# Reviewing a minibinder against the EH domain of Arabidopsis EH domain-containing protein 1

Target, from Arabidopsis thaliana: NQMIYKEWFEFSDSDGDGRITGNDAIKFFTMSNLPRPELKQIWAIADSKRQGYLGFKEFIVAMQLVSLAQTGHEISHEV

Starting binder: SEEDMENMTLEELKFAKILTEGNLIFAKNILDYLYKERREVPPGSDESKKISKWIKRFKKIKKMLQRILKILEKLIKEKQ

A model of the two together, with the target as the first chain:
Amino acid sequence: NQMIYKEWFEFSDSDGDGRITGNDAIKFFTMSNLPRPELKQIWAIADSKRQGYLGFKEFIVAMQLVSLAQTGHEISHEV
Amino acid sequence: SEEDMENMTLEELKFAKILTEGNLIFAKNILDYLYKERREVPPGSDESKKISKWIKRFKKIKKMLQRILKILEKLIKEKQ
């Protein structure tokens, strides 16, 4: 549901510029209670272009990966 | 919407349930964080009002996710 992700994106975007920085992401995704290595993995998959921030589409990918990890499912990308 | 969910395949419903369950855990954790943060700022301050606004918004999200999860569970049961 994109409406819910929009609310979370707005909450995470500390300066409201439409970009989630790595620092914003760390603060926000830590609330998942997932281990730091998993969060780093999720960030790497979501920020695939290595821009150092997430836009809305990338943020949705990150949130979906968090949901998979929180429910005991394997994260799709392992290199 | 409930109508869109009724047209989903069993596998699509199961995936949506996984996402909804994860989102619900996250919403609960965000609310816990926000309640703790509000305790650390002066009552009635601009900061307290900002936090209270987010609490209200995330309470609505939590209720919506709970409703969606109930619908998904029902539909999965019907299609199994």

All structures and outcomes described here were computed rather than measured, and remain unverified predictions.

## I18V/L34Q

The first variant, I18V/L34Q, came out ahead of the starting binder in the prediction. Both positions lay in the binder's second helix. The smaller V18 kept the target's H73 and exchanged L68 for T71, while Q34 rested against the target's F11, as leucine had. This variant alone could not show which replacement mattered. It became the template, the best design so far, on which further replacements were made and judged.

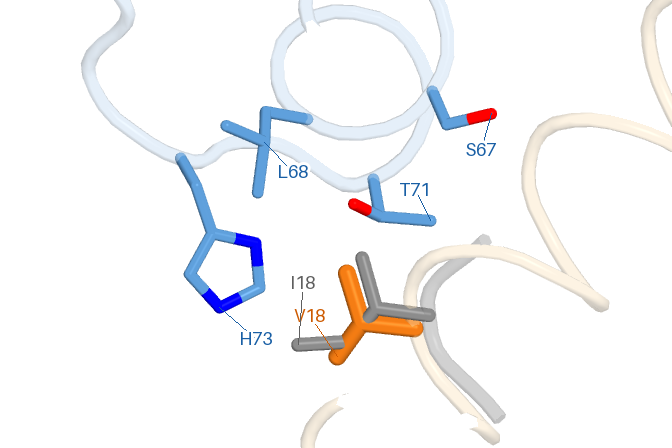
I18V, with the old side chain in gray, the new one in orange and the target's S67, L68, T71 and H73 in blue. Throughout, dashed lines are the polar contacts of just the one model drawn; the text goes by what most predictions agree on, which may be fewer bonds.

## N23F

N23F left predicted binding about the same. In the second helix, asparagine had hydrogen-bonded to the target's Y5 and S67 and touched W8. Phenylalanine lost those bonds but lay against all three residues and M63, so nonpolar contact may have compensated. The template was retained.

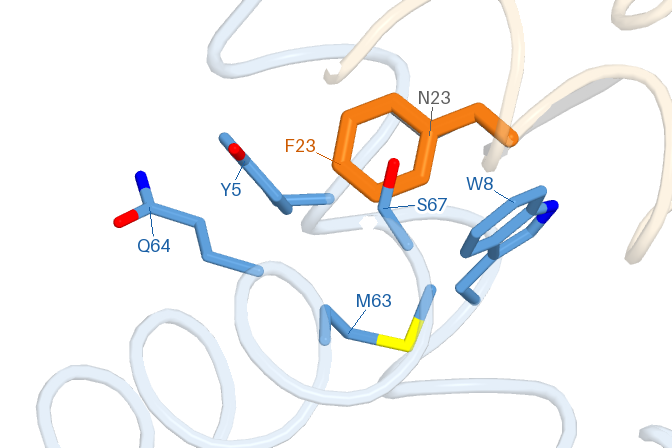
N23F beside the target's Y5, W8, M63, Q64 and S67.

## W54Y

W54Y, in the binder's third helix, was inferior by the score and was dropped. Tryptophan had spanned the target's E10 and F11, whereas tyrosine reached only F11. The larger double ring probably covered this helical surface better.

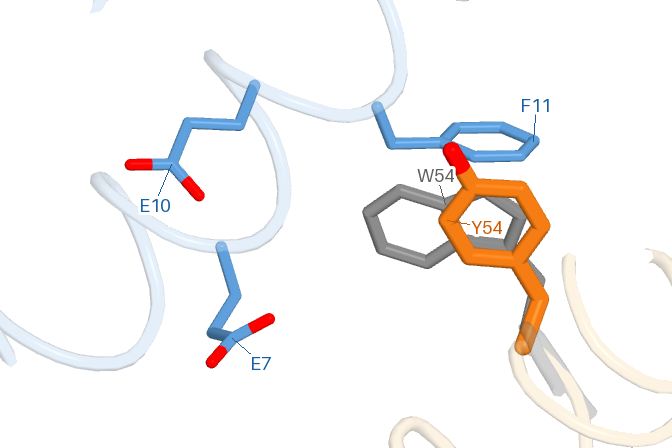
W54Y with the target's E7, E10 and F11.

## G22Y

G22Y was predicted to weaken binding greatly and was discarded. This glycine in the second helix had only grazed the target's S67, Q70 and T71. With tyrosine, the binder could not be placed reliably, so its contacts were unknown. A plausible inference was that the helix passed too close to the target to admit a ring.

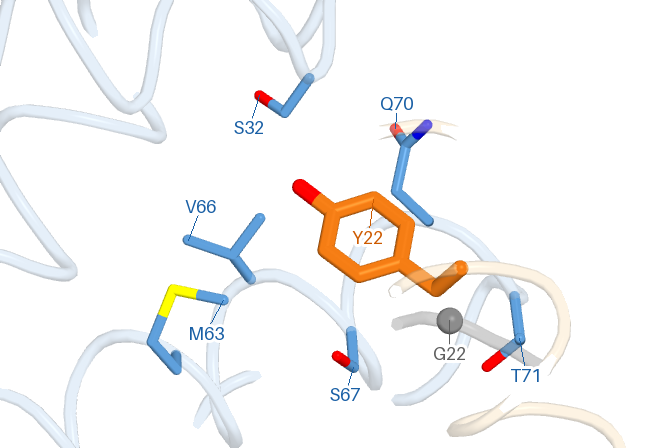
G22Y among the target's S32, M63, V66, S67, Q70 and T71.

## Q34E

Q34E fell behind the template in the prediction and was not kept. Both side chains touched the target's F11, although the binder's L19 lost its backbone hydrogen bond to S67 and other bonds shifted. A negative charge may have been unwelcome beside an aromatic ring on a helix already carrying the target's E7 and E10.

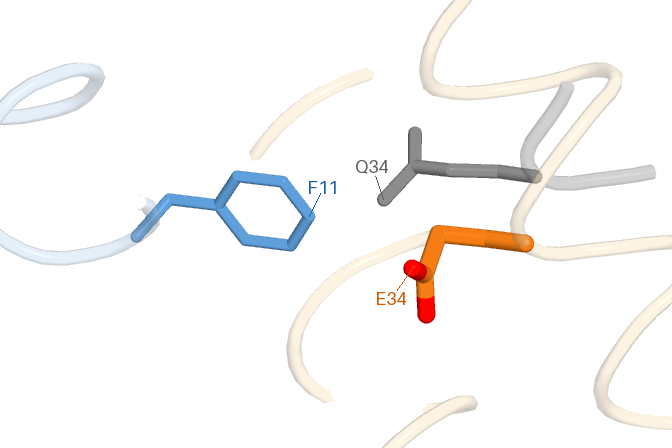
Q34E next to the target's F11.

## F26Y

By the score, F26Y was far inferior, and the template stood. Phenylalanine had projected from the second helix into a largely hydrophobic pocket formed by the target's W8, F28, F29, M31, S32, M63 and V66. Tyrosine gained a hydrogen bond to the F28 backbone but lost F29 and M31. The pocket seemed to accommodate a polar group poorly, even when it found a partner.

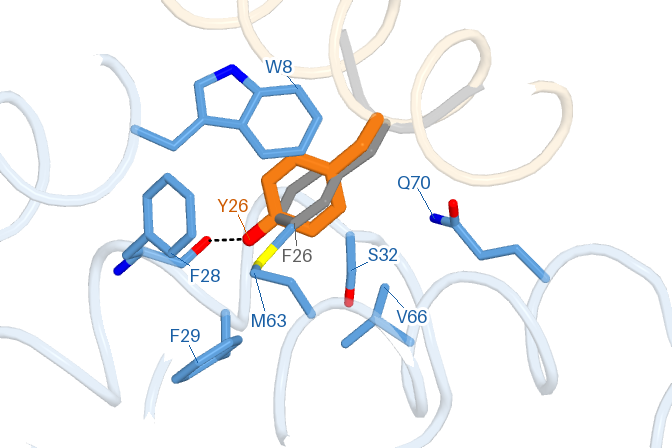
F26Y surrounded by the target's W8, F28, F29, S32, M63, V66 and Q70.

## N29Q

N29Q was predicted to strengthen binding and became the template. Asparagine, in the second helix, had hydrogen-bonded to the backbone of the target's S32. Glutamine preserved that bond, settled against S32 and added a hydrogen bond to Q70. Its extra methylene apparently let the amide bridge two target helices.

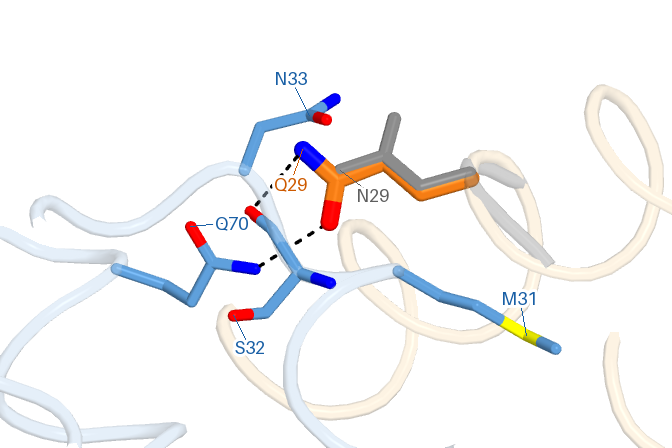
N29Q with the target's M31, S32, N33 and Q70.

## Y33L/L65A

Y33L/L65A came out far behind in the prediction and was set aside. In the second helix, leucine maintained tyrosine's contact with the target's M31. In the third, alanine gave up leucine's hold on the target's I4. The binder's N23 also lost hydrogen bonds to the target's Y5 and S67. Removing hydrophobic bulk may have loosened the interface or the binder's own fold, but neither replacement was isolated.

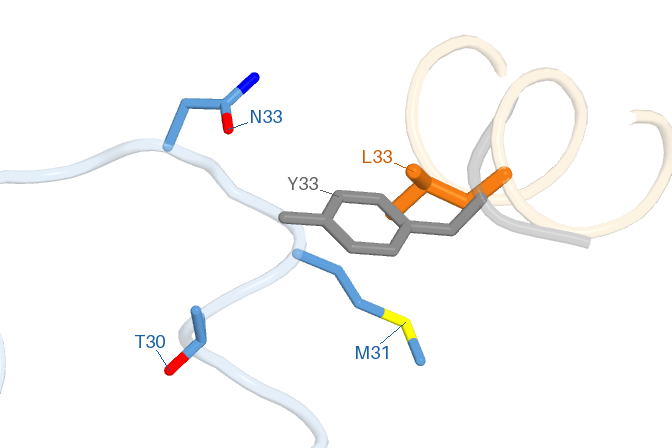
Y33L near the target's T30, M31 and N33.

## F15V/F26Q

A large loss of binding was predicted for F15V/F26Q, which was rejected. The binder's F15, in the second helix, had merely brushed the target's L68, and valine made no lasting contact. Q26 retained the target's W8, M63 and V66 but lost F28, F29, M31 and S32. A polar, underfilled pocket was the likelier cause, consistent with F26Y, though F15V may have contributed.

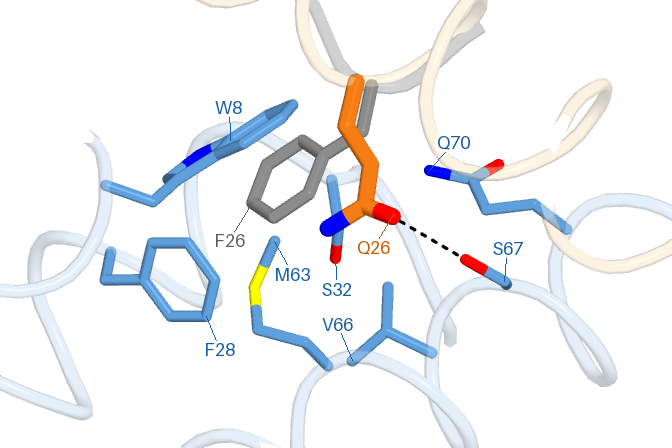
F26Q amid the target's W8, F28, S32, M63, V66, S67 and Q70.

## N23A

N23A proved superior by the score and was carried forward as the template. Alanine gave up the side-chain hydrogen bonds to the target's Y5 and S67, while keeping the W8 contact and the backbone bond to S67. The binder's I30 gained contact with W8, and its L65 left the target's I4.

Since phenylalanine had also been tolerated, asparagine's bonds appeared dispensable. Alanine favors helices and spares the cost of shielding an amide from water, either of which could explain its advantage.

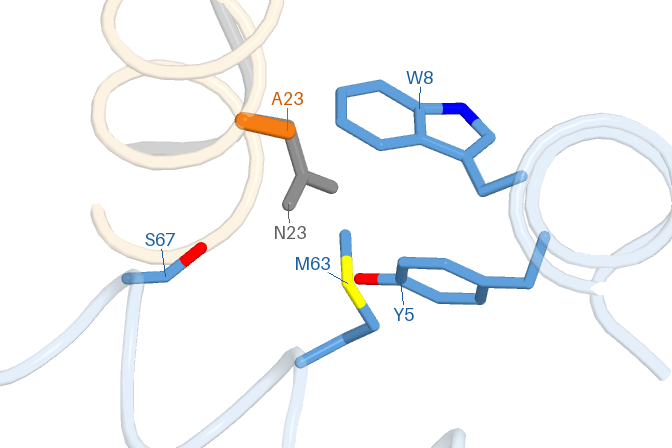
N23A beside the target's Y5, W8, M63 and S67.

## V18I

V18I, which restored the starting residue, came out level in the prediction, and valine stayed. Both side chains lay against the target's T71 and the loop residue H73. This suggested that the first variant's gain owed more to L34Q, although the template had changed since then.

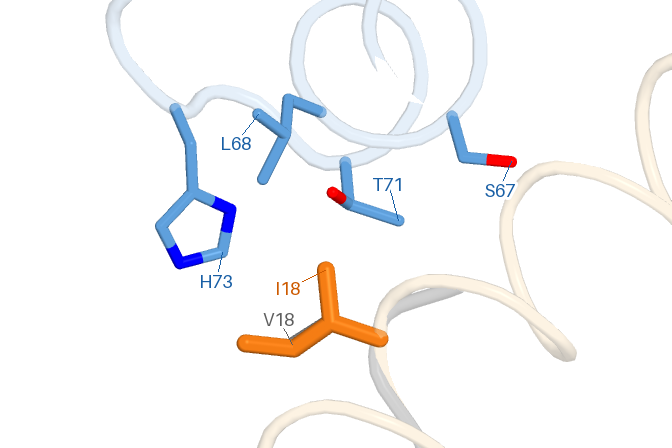
V18I with the target's S67, L68, T71 and H73.

## G22Q/W54Y

G22Q/W54Y was much inferior by the score and was abandoned. Glycine had sat close to the target's S67, Q70 and T71, and tryptophan had covered E10 and F11, but the variant yielded no dependable binding geometry. W54Y alone had cost less on an earlier template, so crowding at binder position 22 probably added to the loss.

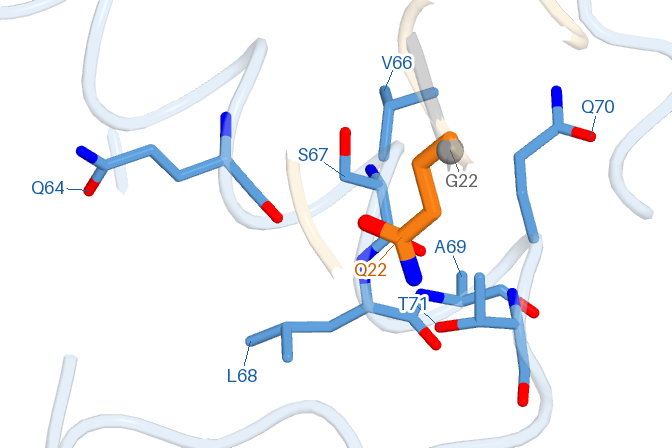
G22Q, laid onto the earlier design's pose, with the target's Q64, V66, S67, L68, A69, Q70 and T71.

## Y33H

Y33H made no appreciable difference to predicted binding and was not adopted. In this template, the binder's Y33 touched the target's M31 and hydrogen-bonded to N33 in a target loop. Histidine kept only the M31 contact, implying that the bond was worth little.

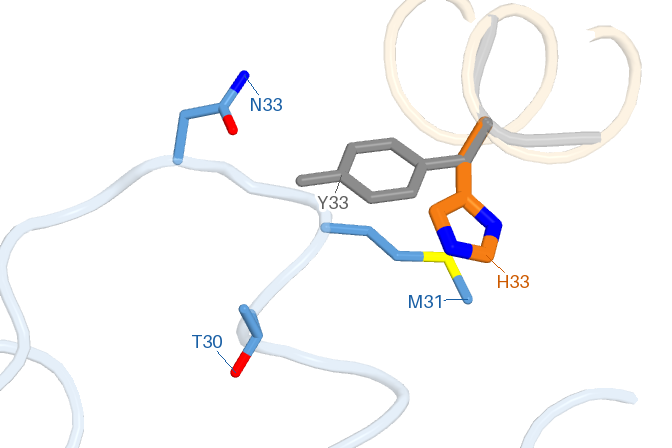
Y33H near the target's T30, M31 and N33.

## D46A

The prediction put D46A about even with the template, which remained in place. Neither side chain at this third-helix position made persistent contact with the target, so the charge probably had little role in recognition.

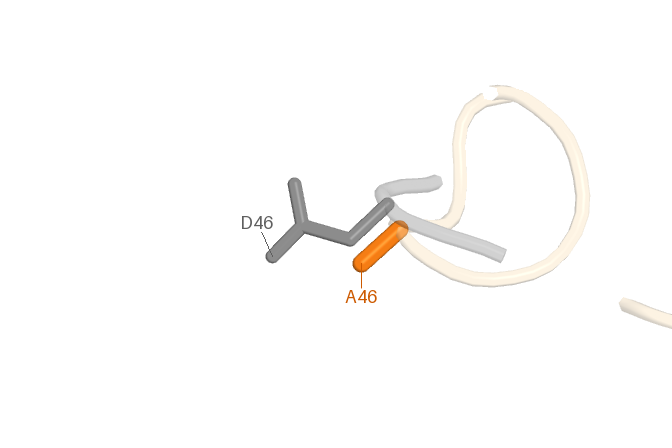
D46A, with no target residue close enough to be drawn.

## Y33V

By the score, Y33V was neither superior nor inferior, and tyrosine was retained. Valine also lost the bond to the target's N33 and still reached M31. An aromatic ring thus seemed unnecessary, which pointed toward L65A as the likelier problem in Y33L/L65A, without proving it.

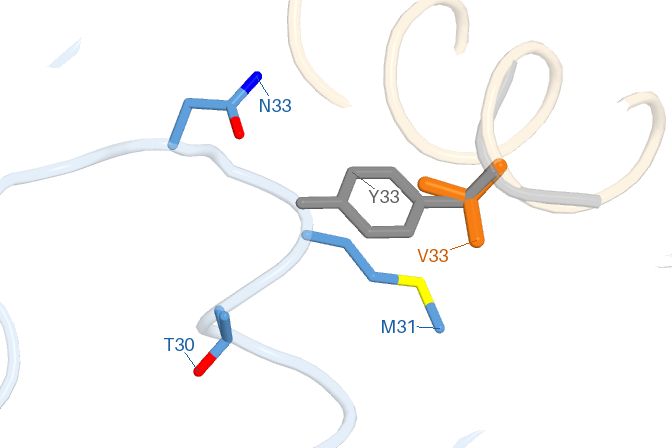
Y33V alongside the target's T30, M31 and N33.

## G22S/I30T

G22S/I30T was predicted to weaken binding sharply and was not kept. Serine added hydrogen bonds to the target's S67 and Q70, but the binder's L19 and A23 lost their backbone bonds to S67. The binder's I30, in the second helix, had nestled against the target's W8, F11, F28 and M31. Threonine hydrogen-bonded to W8 and kept F11, but lost the other two. The new polar bonds apparently failed to offset the disturbed backbone contacts and lost hydrophobic packing, though each replacement's share was unknown.

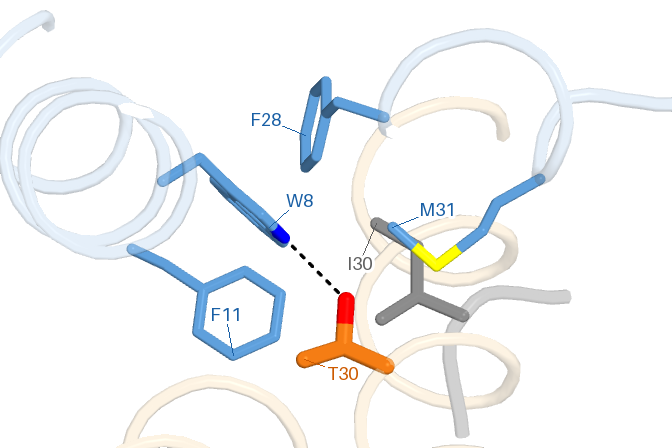
I30T with the target's W8, F11, F28 and M31.

## What the predictions favored

The best design carried I18V/N23A/N29Q/L34Q. It came out far ahead of the starting binder in the prediction, with a confidently modelled interface.

Final binder: SEEDMENMTLEELKFAKVLTEGALIFAKQILDYQYKERREVPPGSDESKKISKWIKRFKKIKKMLQRILKILEKLIKEKQ

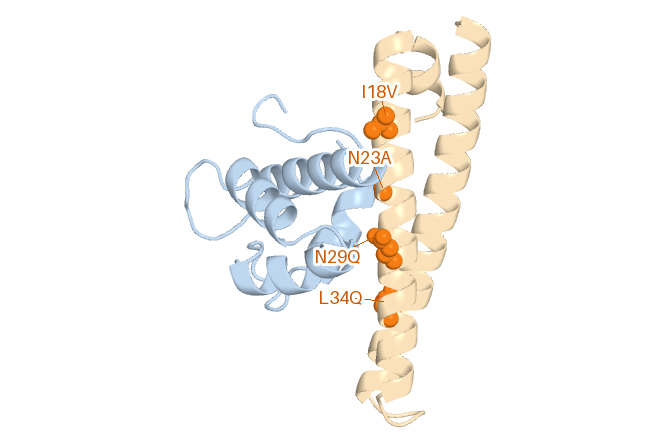
The whole final complex, with the target in pale blue, the binder in pale orange and side chains differing from the start as orange spheres.

The predictions favored a nonpolar center on the binder's second helix: F26 in the pocket lined by the target's W8, F28, F29, M31, M63 and V66, with I30 beside it. They also favored glycine at binder position 22 and alanine at 23, where the helix approached the target's S67 and bonded to it through the backbone. Glutamine suited position 29, bridging the target's S32 and Q70, and position 34, beside the target's F11.

On the third helix, tryptophan was preferred at 54, over the target's E10 and F11. The binder's R57 formed salt bridges with the target's E7 and E10, and its F58 lay against W8 and F11, but neither was varied. Binder positions 18, 33 and 46 tolerated the single replacements tried.

The predictions argued against polar groups at binder position 26, bulk at 22, a negative charge at 34 and a smaller ring at 54. Serine at 22, threonine at 30 and alanine at 65 were also suspect, on the weaker evidence of paired replacements. Added hydrogen bonds were favored when existing packing survived, and did not rescue variants that sacrificed it.